User: What is the target, and where does the binder sit on it?

Expert: It is a bacterial protein of the short-chain dehydrogenase family. The site is a largely helical surface mixing charged and hydrophobic side chains. All structures and binding effects discussed here come from computation, and none is measured.

User: Here is the target sequence: MSKVILITGASSGMGLETAKLLAQEGHKVYAGARRIERMESLRSLGIIPVQMDVTNRENNQKIVDQIIADAGRIDVLINNAGFGLYGPVEDVPLDDAQYQFDVNLFGLAHLTQIVLPYMRQQKSGRIINTSSMGGKIYTPLGAWYHATKHALEGWSDCLRIETKPFNIQVVLVEPGGIKTEFGDVVGKQLQKYYDSSAYQKQMDPYLRMMADPKAMDNATEPIVLARVFVEAVNSKNPKRRYVKGSMAKPLMFIRKWLGDGTFEFIINRAFG

The starting binder is this nanobody: EVQLVESGGGLVQAGGSLRLSCVASGIDISDHLLAWYRQPPGNERDWVATILLRLKAYADSVKGRFTVSRDNAKNTLYLQMNSLEPEDTATYYCWDQRHKIWGQGTLVTVSS

Modelled complex:
């Protein structure tokens, strides 16, 4: 059935592809991003672009108010806005780490707080949170990023139990390696610290991995993840978690079933 | 049209040096992840070196002998190869990760 859907982080990548697929299926899609000028062309697909920054609480309230005024309800919230901040724990400024938490956790939490009363009154709703395989595993130089995604996993699990009596589902999507600009962004972040860091040697494996043409050939296309989001929206009884993308299932299996020692042995060889 | 063109290969005696160039056209490579690969005769391409901004990484077999660099004004990637060994004989290719393109290659032959 047609649903009213708000998706954040929709200007590129899997968020953009998800918005397109959902609109093609006849859903009423509000696509949120910080810069809406790149999204204005999406109006020809029936998508309604909205300018939003999830860390701006007043803006979050205005956008939800707009959707309720226009459509009378919100059926699905897809919390997809997020980014990865990589760097040695010692080198990353705490203000930058805090900002990553503001985007990857507190921003979506605030937006969820605004939306939940409507879904509770509707006795119907679905919250879909973009996590990562990094919410279940860990790598060198990713500590601040992995912290936000691990936090999102626990936060979402608690919310799922709380909201079940109101017929509201909470779903995690846990992507693996996806063909995106992520490698370029991580490289630029690492460059900030490279010359003065005690951790230079640990940065070299990241550079090699990002340069491997075969690794890039095996990276998952954003459209593959977008289809997972569409399944999560359309399923009558959605899974609690959807795992998809390069290396996600094997690495998560190893950590869960073979323990931290075996997992770190493998990680140290891949990143060592 | 986006292109990478390698040059600077040739015949050199063991212990010698060469500098390879990879000139990019149709794109600005200043913030791209770029790599050198080499293909020895009858073998697969092997990773040699990577540069992204100022970050550099090298294969163990070339550490201390090869240096990757970039001249943004000339839009050119370089590979300085010192203390060359016969095992360094290969066709050398540059690779741009963002556009997923290879150059045509330049042959380096190291004689003993």
């Amino acid at each position: 059935m047609s649903k009213v859907i708000l998706i954040t982080g929709a200007s590129s990548g899997m968020g953009l592809e998800t918005a397109k697929l959902l609109a093609q299926e006849g859903h009423k899609v509000y696509a949120g991003a910080r810069r809406i000028e790149r999204m204005e062309s999406l109006r020809s697909l029936g998508i309604i672009p909205v300018q939003m920054d999830v860390t701006n609480r007043e803006n979050n309230q205005k956008i939800v108010d707009q959707i309720i005024a226009d459509a009378g309800r919100i059926d699905v919230l897809i919390n997809n806005a997020g980014f990865g901040l990589y760097g040695p724990v010692e080198d990353v400024p705490l203000d930058d780490a805090q900002y990553q938490f503001d985007v990857n956790l507190f921003g979506l939490a605030h937006l969820t707080q605004i939306v939940l009363p409507y879904m509770r009154q509707q006795k119907s709703g679905r919250i879909i949170n973009t996590s990562s395989m990094g919410g279940k595993i860990y790598t060198p130089l990713g500590a601040w990023y992995h912290a936000t995604k691990h936090a999102l996993e626990g936060w979402s699990d608690c919310l799922r139990i709380e909201t079940k009596p109101f017929n509201i589902q909470v779903v995690l999507v846990e992507p693996g390696g996806i063909k995106t600009e992520f490698g370029d962004v991580v490289g630029k972040q690492l460059q900030k610290y490279y010359d003065s860091s005690a951790y230079q040697k640990q940065m070299d494996p990241y550079l090699r991995m990002m340069a491997d043409p075969k690794a890039m050939d095996n990276a998952t296309e954003p459209i593959v993840l977008a289809r997972v989001f569409v399944e999560a929206v359309n399923s009558k009884n959605p899974k609690r978690r959807y795992v998809k993308g390069s290396m996600a299932k094997p690495l998560m299996f190893i950590r869960k079933w073979l323990g931290d020692g075996t997992f770190e042995f493998i990680i140290n060889r891949a990143f060592g | 049209e986006v292109q990478l063109v390698e040059s600077g290969g040739g015949l050199v005696q063991a212990g010698g040096s060469l500098r390879l160039s990879c000139v990019a056209s149709g794109i600005d490579i200043s913030d791209h992840l770029l790599a050198w690969y080499r293909q020895p005769p009858g073998n697969e391409r092997d990773w040699v070196a990577t540069i992204l901004l100022r970050l550099k990484a090298y294969a163990d077999s070339v550490k201390g002998r090869f240096t990757v660099s970039r001249d943004n004004a000339k839009n050119t990637l370089y590979l300085q190869m010192n203390s060359l060994e016969p095992e360094d004989t290969a066709t050398y290719y540059c690779w741009d990760q963002r556009h997923k393109i290879w150059g045509q290659g330049t042959l380096v032959t190291v004689s003993s």

How do I tell their residues apart?

Expert: Numbering runs sequentially along each chain, without an antibody scheme. Every substitution is in the nanobody, which ends at 112, so all higher numbers belong to the target. Each mutant is built on the running best and compared with it.

User: What happens with aspartate 31 to glutamate, leucine 53 to aspartate and arginine 54 to leucine?

Expert: Predicted binding is reduced, with no reliable placement of the mutant. Originally, Asp31 forms a salt bridge with Lys188, Leu53 rests against Lys188 and Gln191, and Arg54 pairs with Asp195. Leucine cannot keep that last charge pair, though any of the substitutions could be responsible.

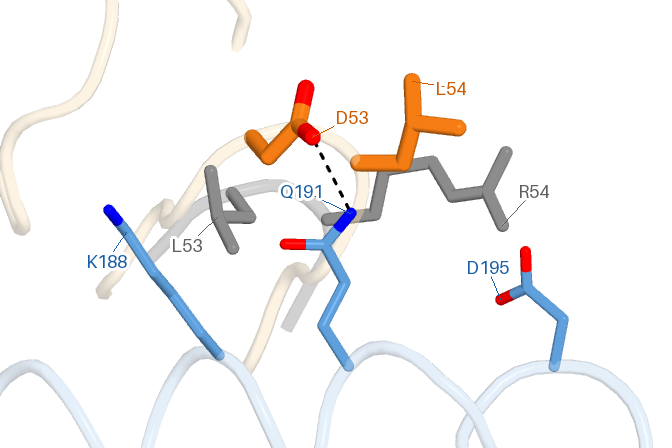
Leucine 53 to aspartate and arginine 54 to leucine near Lys188, Gln191 and Asp195, with old side chains gray, new ones orange and target residues blue. Dashes in these pictures mark polar contacts in a single prediction; the text counts only contacts that most of the models share.

User: And arginine 54 to tryptophan with alanine 57 to serine?

Expert: This mutant underperforms in silico, and its binding geometry is uncertain. Tryptophan removes the positive charge facing Asp195, while serine adds a hydroxyl where Ala57 fits against Asp204 and Leu207. Either may be costly.

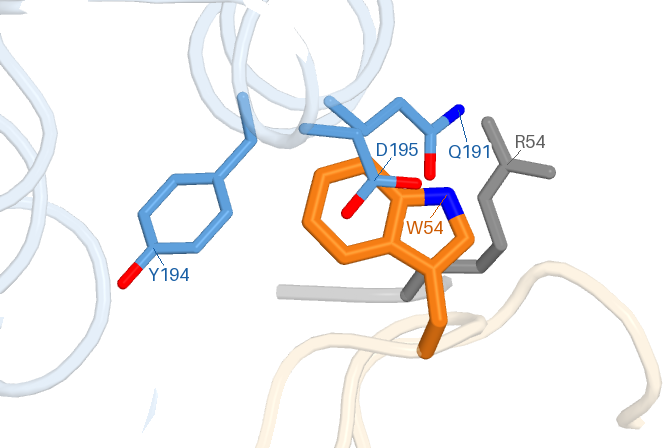
Arginine 54 to tryptophan beside Gln191, Tyr194 and Asp195.

User: How about alanine 57 to asparagine, glutamine 97 to tyrosine and lysine 100 to isoleucine?

Expert: The combination is computed to be unfavorable, without a trustworthy model of the complex. In CDR3, Gln97 originally contacts Met216 and Lys100 only grazes it. Asparagine may crowd Ala57's place against Asp204 and Leu207, but its effect is not isolated.

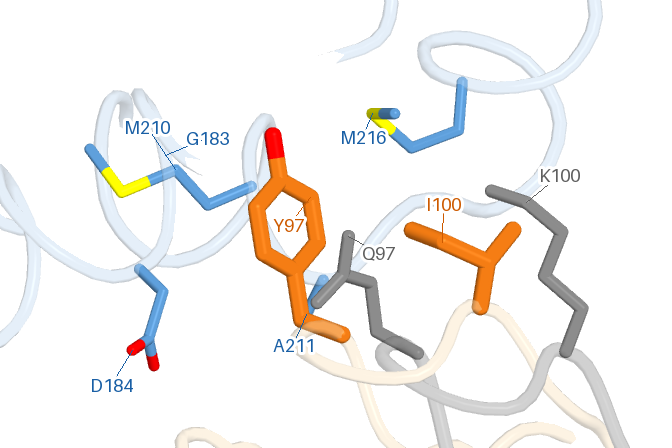
Glutamine 97 to tyrosine and lysine 100 to isoleucine, with Asp184, Met210 and Met216.

User: What of leucine 52 to methionine, leucine 53 to threonine and arginine 54 to leucine?

Expert: They are predicted to destabilize the complex, and the new contacts cannot be read with confidence. This CDR2 stretch originally covers Gly187, Lys188, Gln191 and Leu207. Losing the Asp195 salt bridge is again a plausible contributor.

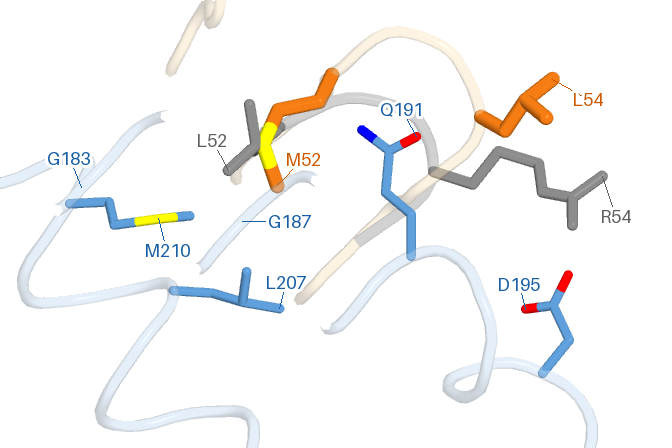
Leucine 52 to methionine and arginine 54 to leucine, with Gly187, Asp195 and Leu207.

User: And lysine 56 to tyrosine with alanine 57 to asparagine?

Expert: Predicted binding is reduced, with the nanobody's position left in doubt. Lys56 only skims Tyr194, Asp204 and Leu207, whereas Ala57 sits against the latter two, so I suspect a shortage of room at 57. The starting design remains the running best.

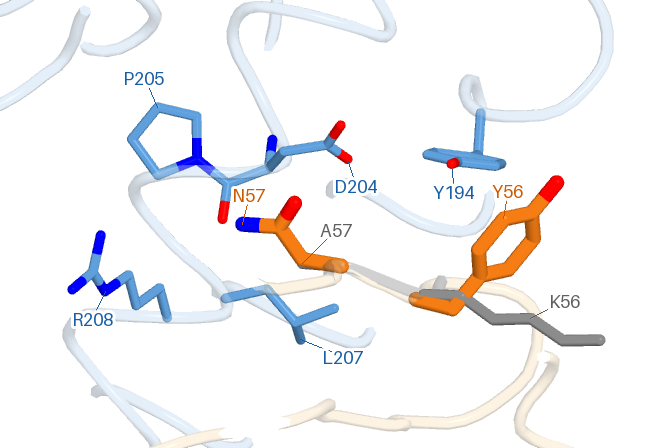
Alanine 57 to asparagine and lysine 56 to tyrosine, laid onto the earlier design's pose near Tyr194, Asp204 and Leu207.

User: What does leucine 55 to methionine do?

Expert: It is predicted to stabilize the complex. Leu55 nestles among Leu190, Gln191, Tyr194 and Leu207; methionine keeps those contacts and also reaches Gly187. Its longer, flexible side chain probably fills this mostly hydrophobic patch better. This mutant becomes the running best.

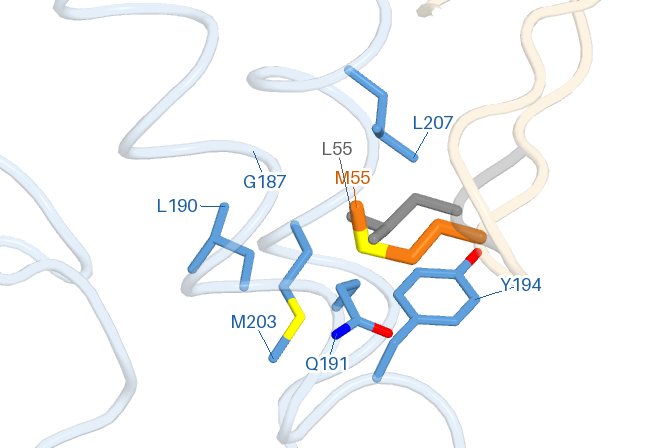
Leucine 55 to methionine among Gly187, Leu190, Gln191, Tyr194 and Leu207.

User: How about aspartate 31 to leucine, arginine 54 to lysine and lysine 56 to tyrosine?

Expert: The mutant underperforms in silico. Lys54 preserves the Asp195 salt bridge, and Tyr56 keeps the hydrogen bond that this position's backbone makes to Tyr194 in the running best. Leu31, however, gives up the Lys188 salt bridge and finds no lasting partner, which is the likeliest cost.

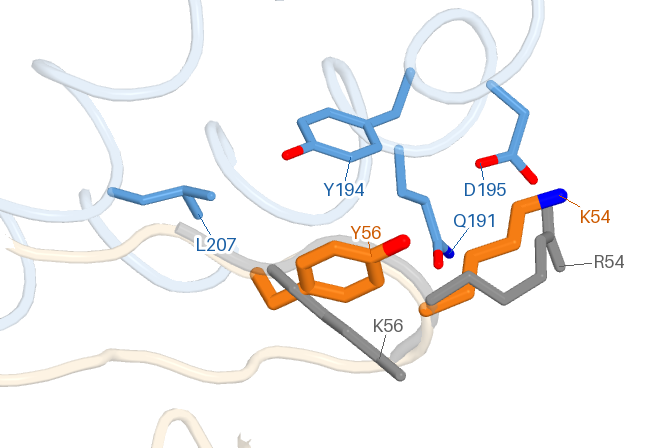
Arginine 54 to lysine and lysine 56 to tyrosine near Gln191, Tyr194 and Asp195.

User: And threonine 50 to tryptophan?

Expert: It is computed to be strongly unfavorable, leaving no dependable binding arrangement. Thr50, in CDR2, lies against Ala211, where a bulky indole ring probably cannot fit.

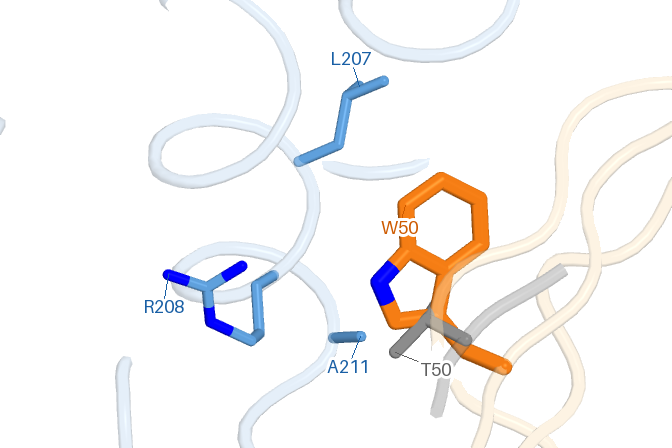
Threonine 50 to tryptophan beside Leu207, Arg208 and Ala211.

User: What about leucine 53 to proline?

Expert: Predicted binding is reduced. Proline retains Leu53's contact with Gln191, and both Leu52 and the Arg54 backbone newly engage that residue, but Met55 loses Gly187. The rigid ring may reshape CDR2 at the expense of Met55's fit.

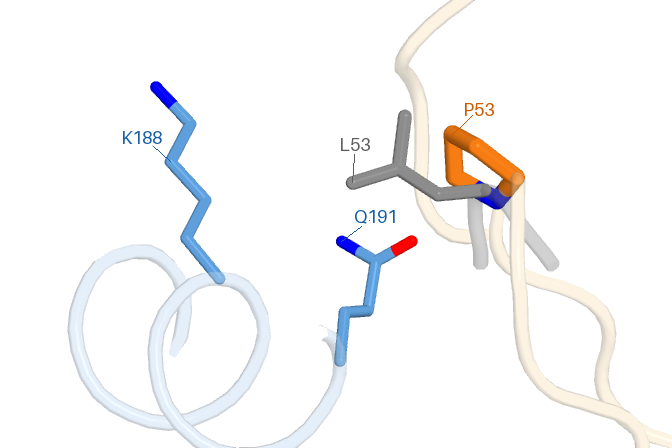
Leucine 53 to proline near Lys188 and Gln191.

User: And leucine 33 to isoleucine with glutamine 97 to tyrosine?

Expert: The pair is predicted to destabilize the complex. Ile33, in CDR1, keeps Met210 and Ala211 and adds Gly183. Where Gln97 only brushes Asp184 and Met210, tyrosine lies against them, Gly183 and Met216, and hydrogen-bonds to the backbone of Thr180 and Gly183. These richer contacts do not explain the result.

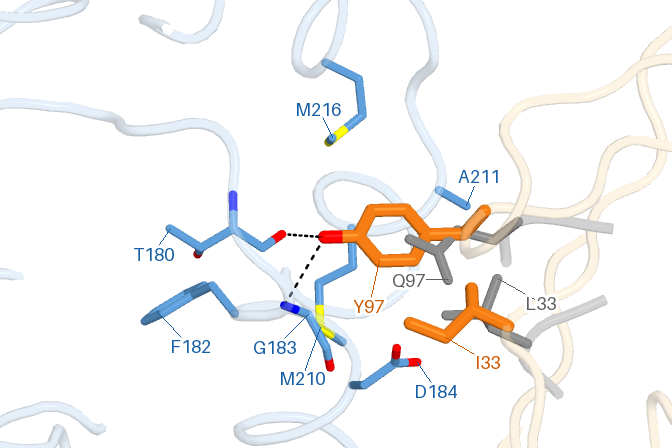
Glutamine 97 to tyrosine and leucine 33 to isoleucine, with Thr180, Gly183, Met210 and Ala211.

User: How about leucine 52 to phenylalanine, arginine 54 to lysine and lysine 56 to threonine?

Expert: This mutant outperforms the running best in silico and replaces it. Phe52 keeps Gly187 and Leu207 and extends to Asp184; a flat ring may suit the helix surface that glycine leaves open. Lys54 holds the Asp195 salt bridge while settling against Gln191, and Thr56 retains the backbone hydrogen bond to Tyr194. No single substitution can take the credit.

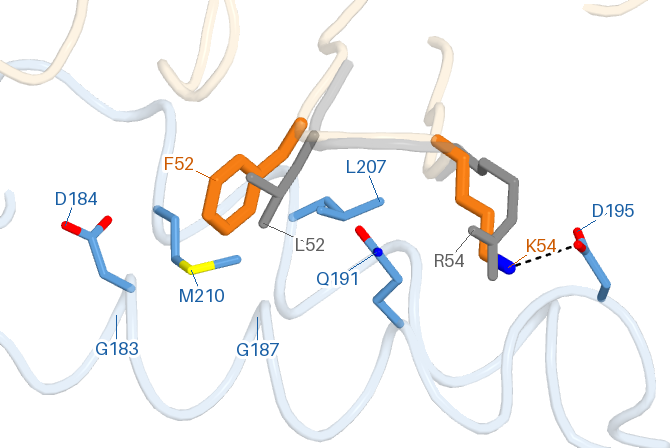
Leucine 52 to phenylalanine and arginine 54 to lysine, with Asp184, Gly187, Gln191 and Asp195.

User: What does threonine 50 to arginine do?

Expert: Predicted binding is greatly reduced, and no convincing complex emerges. The compact contact with Ala211 gives way to a long, charged side chain. Taken with the tryptophan result, this suggests that space here is tight.

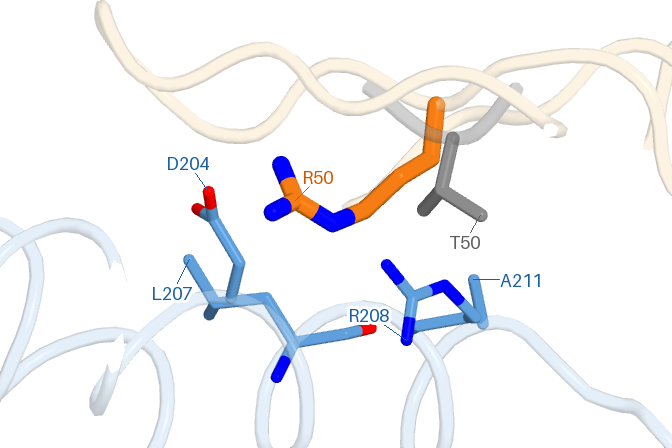
Threonine 50 to arginine near Asp204, Leu207, Arg208 and Ala211.

User: And alanine 57 to glycine with arginine 98 to lysine?

Expert: The mutant underperforms by a wide margin in silico. Without alanine's methyl group, position 57 loses Asp204 and hardly reaches Leu207, and glycine may also loosen the loop. Lys98 makes no persistent contact, but Arg98 is already marginal at Asp184, so glycine seems the likelier cause.

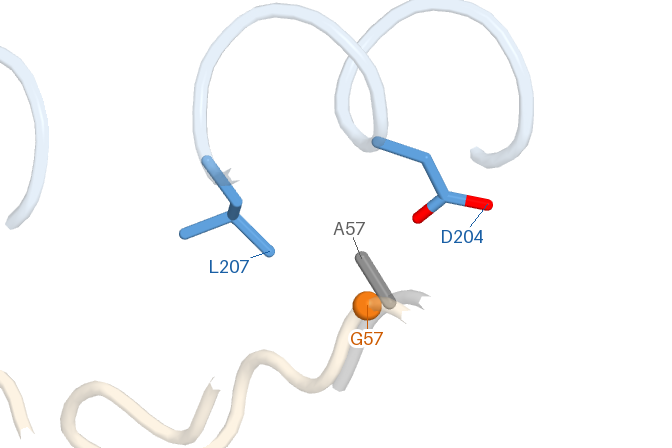
Alanine 57 to glycine beside Asp204 and Leu207.

User: What about leucine 33 to threonine with arginine 98 to threonine?

Expert: Predicted binding is improved, and both are carried forward. Thr33 still meets Met210 and Ala211, while Thr98 drops the faint Asp184 contact. Nearby, Thr50 gains Leu207, Phe52 trades Leu207 for Lys188, Leu53 loses Lys188, and Trp95 exchanges packing against Ala211 for a hydrogen bond to its backbone. A smaller residue 33 may let the surfaces settle together, though the two effects are not separated.

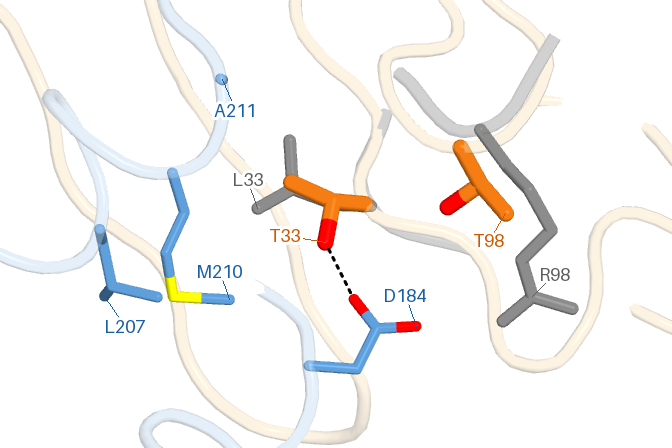
Leucine 33 to threonine and arginine 98 to threonine, with Asp184, Met210 and Ala211.

User: And threonine 33 to valine with tyrosine 58 to histidine?

Expert: Predicted binding is essentially unchanged, so the running best stays. Valine resembles threonine in shape and touches the same Met210 and Ala211, suggesting the hydroxyl is dispensable. Neither residue at 58 consistently engages the target.

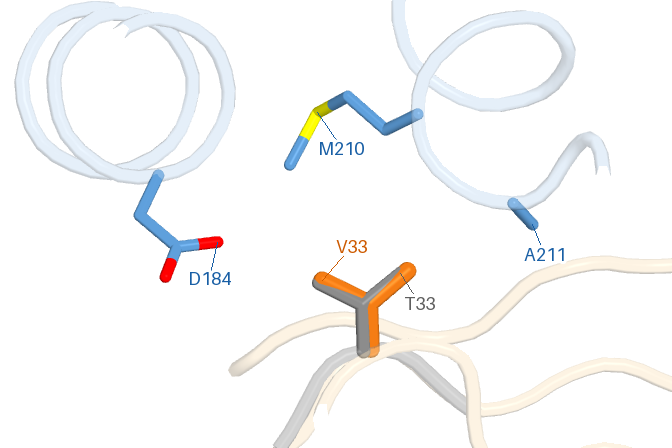
Threonine 33 to valine near Asp184, Met210 and Ala211.

User: How about threonine 33 to lysine with phenylalanine 52 to tryptophan?

Expert: They are predicted to destabilize the complex severely. Lys33 replaces threonine's packing with a salt bridge to Asp184 and a hydrogen bond to the Met210 backbone. Trp52 loses Met210 but reaches Asp184 and Gln191. The nanobody shifts, and despite other new contacts, Tyr37 loses its hydrogen bond to Ala211, Trp47 leaves Arg208, and Thr50 leaves Leu207. The added bulk probably displaces these anchors.

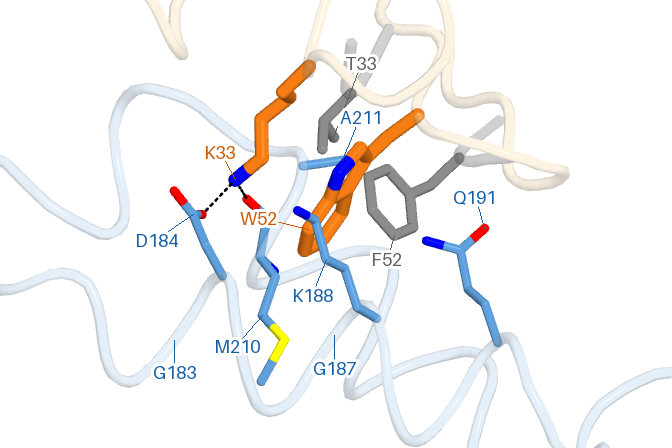
Phenylalanine 52 to tryptophan and threonine 33 to lysine, with Asp184, Gly187, Gln191 and Met210.

User: Which design is best overall?

Expert: The one carrying Thr33, Phe52, Lys54, Met55, Thr56 and Thr98. It far outperforms the start in silico, with moderate confidence in its predicted interface.

Its sequence is: EVQLVESGGGLVQAGGSLRLSCVASGIDISDHTLAWYRQPPGNERDWVATIFLKMTAYADSVKGRFTVSRDNAKNTLYLQMNSLEPEDTATYYCWDQTHKIWGQGTLVTVSS

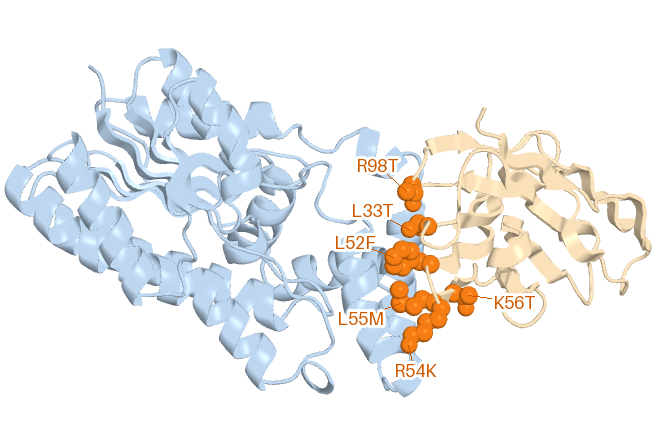
The whole final complex, with the target pale blue, the binder pale orange and side chains that differ from the start as orange spheres.

User: So what does this target want from a binder?

Expert: The predictions favor a closely fitted CDR2: methionine at 55 among Leu190, Tyr194 and Leu207, a positive charge at 54 for Asp195, and alanine at 57 against Asp204 and Leu207. Phenylalanine at 52 over Gly187 fits too, though its benefit is not isolated. Around Ala211 they favor compact side chains, threonine at 50 and threonine or valine at 33. Tyr37 and Trp95 hydrogen-bond to the Ala211 backbone and join Trp102 against Pro213, while Trp47 meets Arg208; these aromatic positions are not varied.

The predictions disfavor bulk at 50 and proline at 53. Less certainly, because the substitutions come in combinations, they argue against replacing Asp31 or Ala57, removing the charge at 54, tyrosine at 97, and enlarging 33 and 52 together.